The target is a cold-shock protein from Clostridium.

Target sequence: MEKRTGTVKKIVSERGFGFIKDQENDYFFHFSNMVDPDKFKQLEIGDKVEFDISQDKSNREVAINIKGADI

Starting minibinder sequence: NELIDISLKSLEKEEPTEKDDILDQLMAVTNMINWIIKKKIKISLLKLDRIKKVVIKLVTAGKKYFPKSKEISSDIKNLIEAFLKLDKVVKASQ

The structures and binding effects described here, however plausible, are computed predictions and have not been measured.

The first mutant, I6L/M27K, alters helices 1 and 2 of the binder. I6 rests against target E14, and M27 lies against target F28 and R60. When the pair is introduced, the predicted complex is weaker, so the starting design remains the current lead. L6 only grazes the target, K27 keeps F28 but loses R60, and hydrogen bonds to target N33 and S58 disappear elsewhere. A lysine may be unwelcome near the positive R60, but the effects of the two mutations cannot be separated.

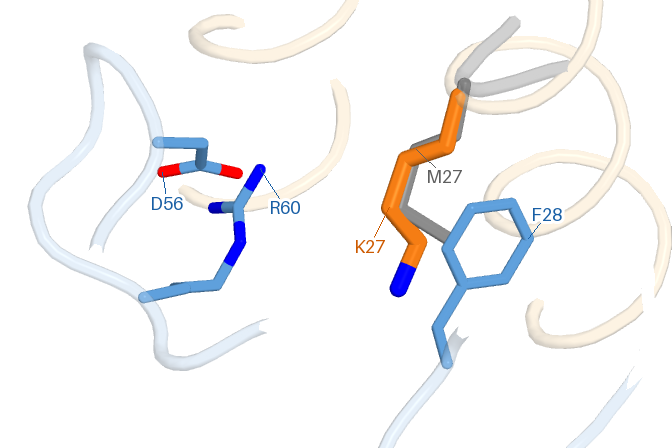
M27K beside target F28, D56 and R60, with the old side chain in gray, the new one in orange and target residues in blue. These views use one predicted model apiece and draw its polar contacts as dashes; the discussion ignores those that don't recur across predictions.

D75S, in helix 4, replaces an aspartate that hydrogen-bonds to target S58 and forms a salt bridge with target R60. Predicted binding moves downward, and the aspartate stays. The serine hardly reaches S58, and binder S74 and N78 also lose their hydrogen bonds to it. Binder D24 picks up a salt bridge with R60, which apparently does not make up for the disrupted polar network.

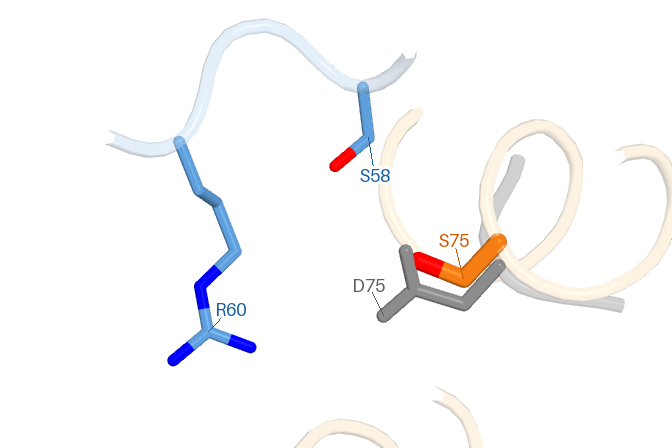
D75S with target S58 and R60.

W35F changes a helix 2 tryptophan that sits against target F31, S32 and P37. The mutation improves predicted binding, and this mutant becomes the current lead. Phenylalanine touches the same residues, while binder L3 shifts from target P37 to F40. The smaller ring may fit this largely nonpolar patch more comfortably, although the contacts alone do not explain the gain.

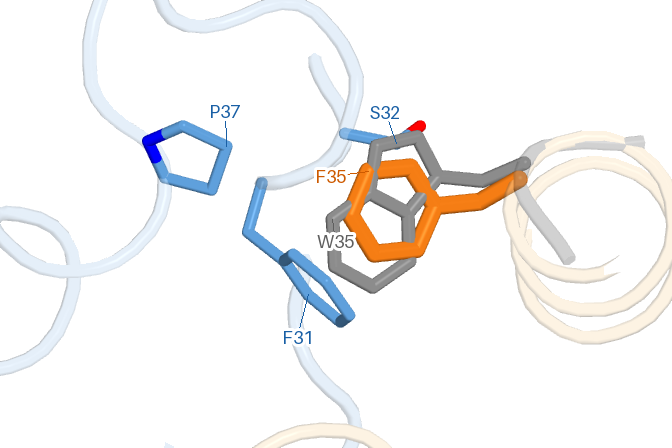
W35F with target F31, S32 and P37.

N31R replaces a helix 2 asparagine that leans on target H30 and hydrogen-bonds to target N33. With arginine here, the modelled complex is weaker, and the mutation is dropped. R31 still meets H30 but makes no bond to N33. Contacts also rearrange farther away, with gains and losses around target S58 to R60, suggesting that the long, charged side chain disturbs how the binder sits.

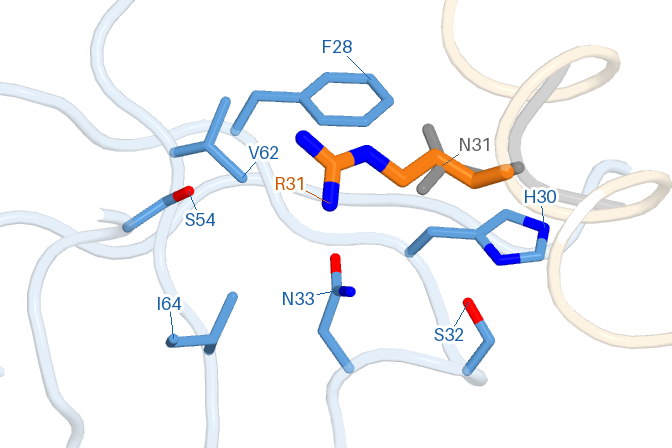
N31R among target residues including F28, H30, S32 and N33.

Q25D, also in helix 2, replaces a glutamine that only brushes target R15. The predicted direction of binding is upward, and Q25D joins W35F in the current lead. The aspartate lies against R15 and forms a salt bridge with it, as does the binder's own E14, while binder D24 pairs with target R60. Better charge matching probably outweighs the losses, which include the hydrogen bonds from binder S10 to R15 and from binder N31 to target N33.

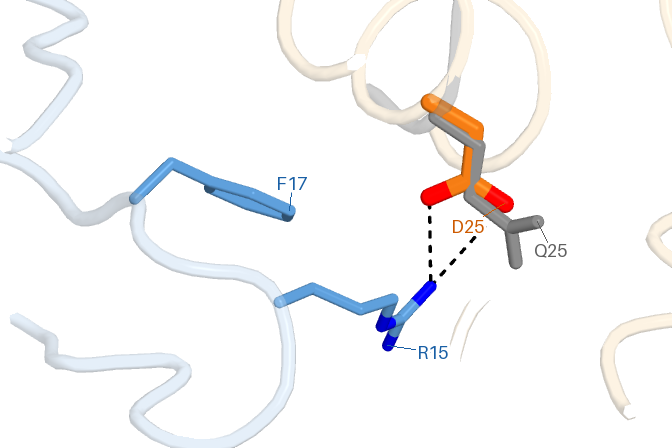
Q25D with target R15 and F17.

D25E adds one methylene group to the acid now paired with target R15. It greatly weakens predicted binding, so D25 is retained. Glutamate still forms the salt bridge, but binder S7 and E14 no longer lie snugly against R15, and binder D24 loses its bridge to target R60, even as some earlier contacts return. Charge alone seems insufficient: the shorter acid may hold R15 where its other neighbors can close around it.

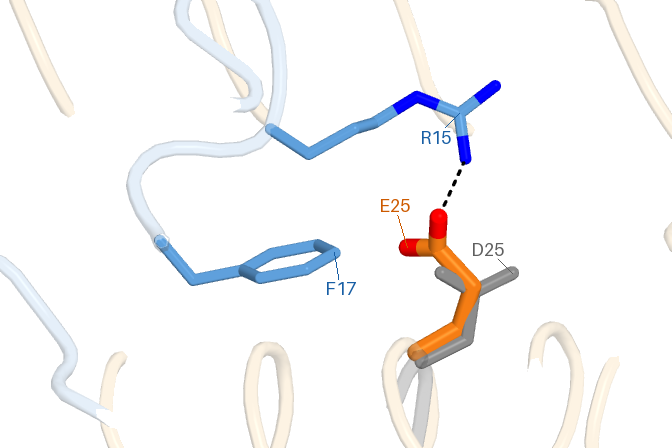
D25E with target R15 and F17.

S74T alters a helix 4 serine that, in the current lead, has only a glancing contact with target N59. When it is introduced, the predicted complex is about as tight as before, and the lead is unchanged. Threonine makes fuller contact with N59, presumably through its extra methyl group, but this seems to add little.

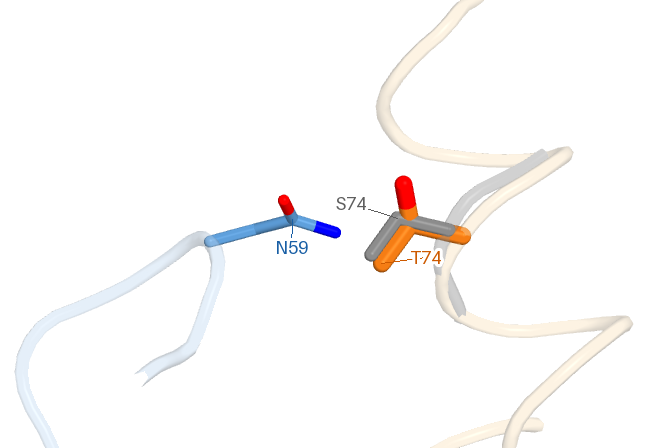
S74T with target N59.

K19Y/D24F places two aromatic residues in helix 2. K19 has no lasting contact with the target, whereas D24 lies against target F17 and F19 and forms a salt bridge with target R60. Computed binding rises, and both mutations enter the current lead. Y19 makes no persistent contact either. F24 gives up the salt bridge but touches target F28 as well as F17 and F19, and binder S10 gains hydrogen bonds to target R15. A phenyl ring should suit this aromatic cluster better than a carboxylate, which is costly to remove from water. That is a plausible source of the gain, though neither mutation is tested alone.

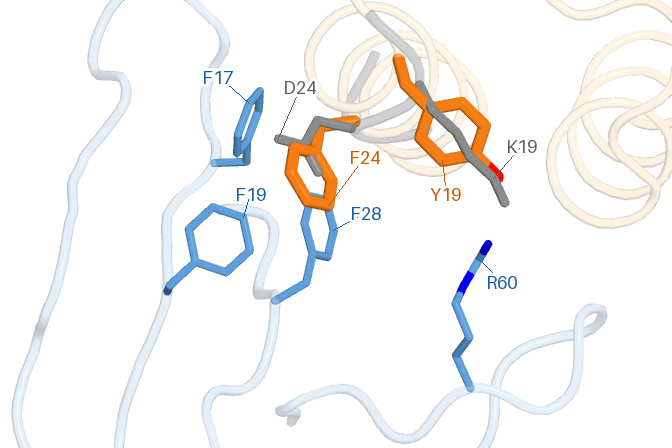
K19Y/D24F with target F17, F19, F28 and R60.

F35K/S74R changes the ring that covers target F31, S32 and P37, together with a serine that now hydrogen-bonds to target S58. The pair sharply weakens predicted binding and is discarded. The mutant cannot be placed reliably on the target, so its new contacts are unknown. Putting a charge on a nonpolar patch is a likely cost, and an arginine near target K57 and R60 could be another.

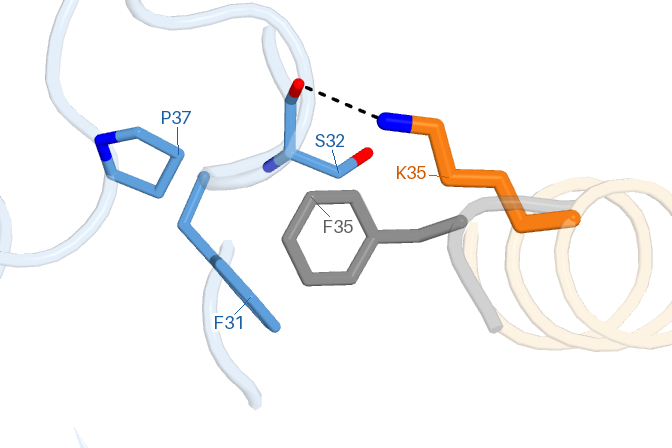
F35K with target F31, S32 and P37.

I6N puts a polar residue in helix 1, where the isoleucine by now only skims target E14. With this mutation the modelled complex is essentially no different in strength, and I6 is kept. Asparagine is just as marginal a contact, and binder S7 trades its packing against target R15 for a hydrogen bond to that residue's backbone. Position 6 appears to be peripheral.

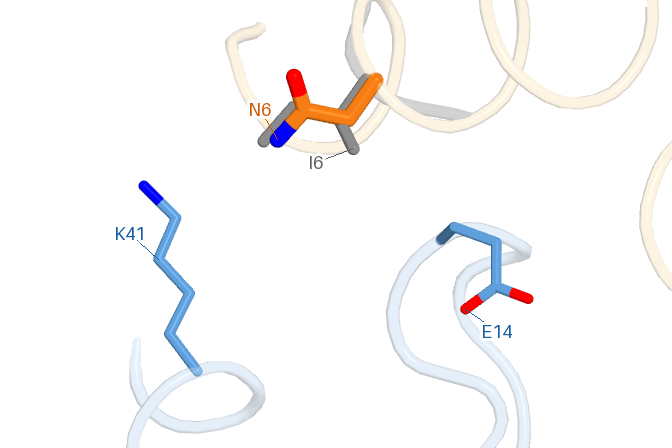
I6N with target E14 and K41.

D25L exchanges the aspartate that pairs with target R15 for a nonpolar residue of similar shape. Predicted binding falls steeply, and the current lead stands. Leucine touches R15 but cannot form a salt bridge, binder S7 and L11 lose their packing on R15, and binder S10 loses its backbone hydrogen bond to it. Taken with the glutamine and glutamate variants, this suggests that position 25 needs both a negative charge and a short reach.

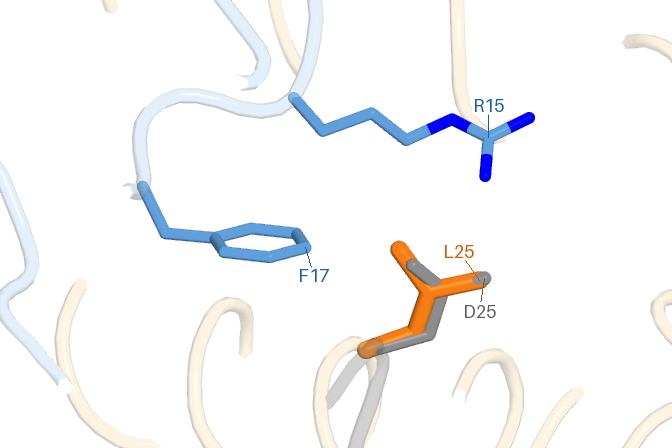
D25L with target R15 and F17.

L11M replaces a helix 1 leucine that flanks target R15. It has little effect on predicted binding and is not carried forward. Methionine makes the same contact, so either nonpolar side chain seems able to support the arginine.

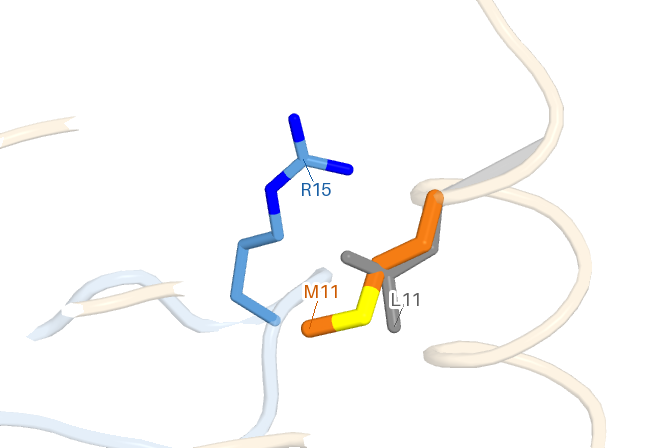
L11M with target R15.

E71G removes a helix 4 side chain that forms a salt bridge with target R60. When glycine is introduced, the complex is predicted to be about equally tight, and the lead keeps E71. Glycine has no stable contact with the target. The bridge may be dispensable because binder D75 also pairs with R60.

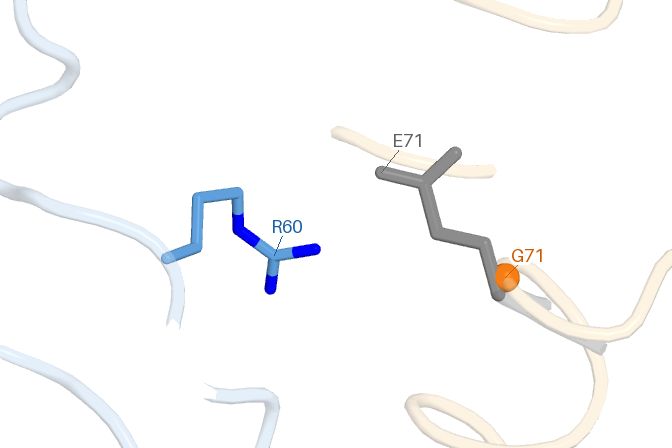
E71G with target R60.

D75Q neutralizes that aspartate, which contacts target S58 as well as R60. Predicted binding stays roughly level, leaving the current lead in place. Glutamine loses the salt bridge but hydrogen-bonds to target D56 and S58. Serine at this position, in an earlier background, lost the bond to S58 and fared worse, so the reach to make hydrogen bonds may matter more here than charge.

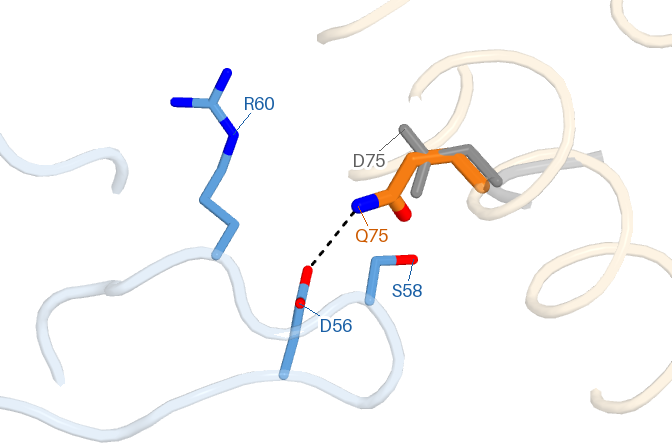
D75Q with target D56, S58 and R60.

L11A/N31Q shortens the leucine beside target R15 and lengthens the asparagine that touches target H30 and bonds to target N33. Together they greatly weaken predicted binding, and neither is kept. A11 no longer holds contact with the target, and binder S7 and S10 lose interactions with R15. Q31 retains H30 but, like arginine before it, misses the bond to N33. Loosening around R15, a poorer fit at position 31, or both could be responsible.

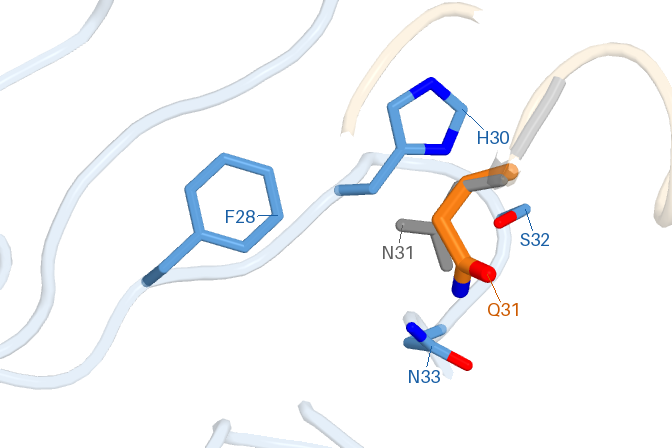
N31Q with target F28, H30, S32 and N33.

S7I enlarges a helix 1 serine that lies against target R15. With isoleucine in place, the computed complex is neither clearly tighter nor weaker, and serine stays. I7 reaches target G16 and F31 in addition to R15, while binder L3 loses contact with target K41. The gain and the loss may offset each other.

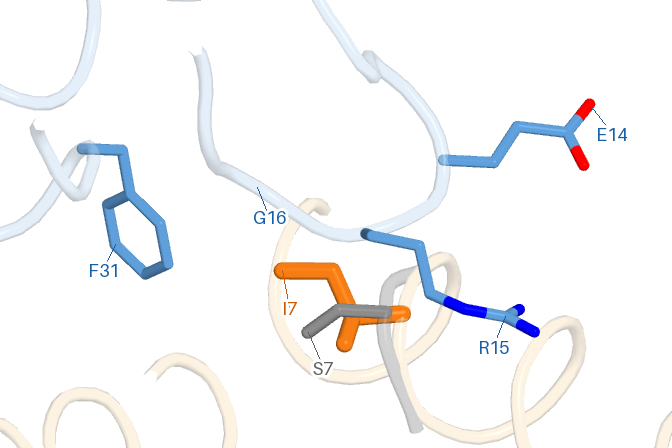
S7I with target E14, R15, G16 and F31.

N78A trims a helix 4 asparagine that touches target K57 and hydrogen-bonds to target S58. Predicted binding shows no clear shift, and the mutation is not adopted. Alanine makes no lasting contact, but binder E81 forms a salt bridge with K57, which may compensate.

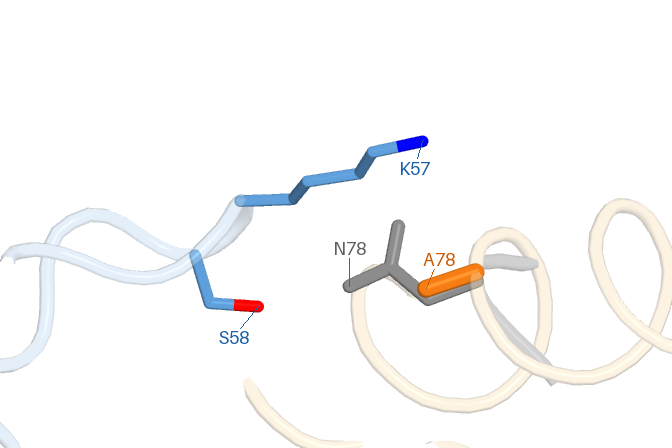
N78A with target K57 and S58.

The best design overall carries K19Y/D24F/Q25D/W35F. It is predicted to bind far better than the starting design, and its interface is modelled with confidence.

Final sequence: NELIDISLKSLEKEEPTEYDDILFDLMAVTNMINFIIKKKIKISLLKLDRIKKVVIKLVTAGKKYFPKSKEISSDIKNLIEAFLKLDKVVKASQ

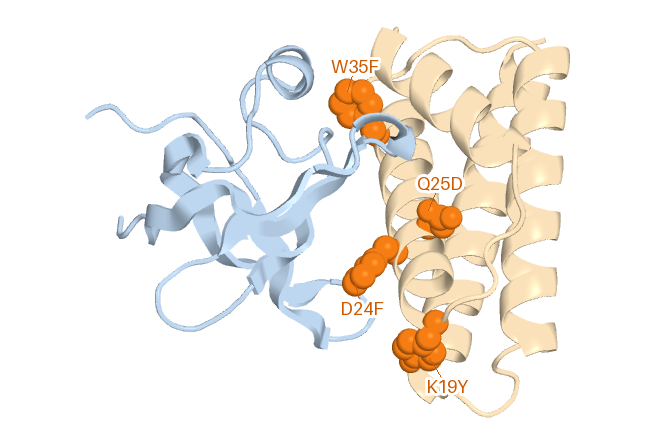
The final complex, with the target in pale blue, the binder in pale orange and the side chains of K19Y/D24F/Q25D/W35F as orange spheres.

The predictions favor a binder whose helix 2 covers the target's exposed aromatic residues with nonpolar side chains. Phenylalanine at binder position 35 suits the patch at target F31 and P37 better than tryptophan. Phenylalanine at 24, introduced along with Y19, covers target F17, F19 and F28, with binder M27 and A28 alongside. They also favor close enclosure of target R15, with aspartate at binder position 25, hydrogen bonds from S10, and leucine or methionine at 11. Among the other polar positions, asparagine is preferred at 31, next to target H30 and N33, and position 75 does best with a side chain that can bond to target S58, such as aspartate or glutamine.

The changes to avoid are a longer or uncharged residue at binder position 25, arginine at 31 and serine at 75. Lysine at 27 or 35, arginine at 74, alanine at 11 and glutamine at 31 are also suspect, though each appears only in a double mutant. Positions 6, 7, 71, 74 and 78 tolerate the single mutations tried, and adding or removing contacts there makes little difference to predicted binding.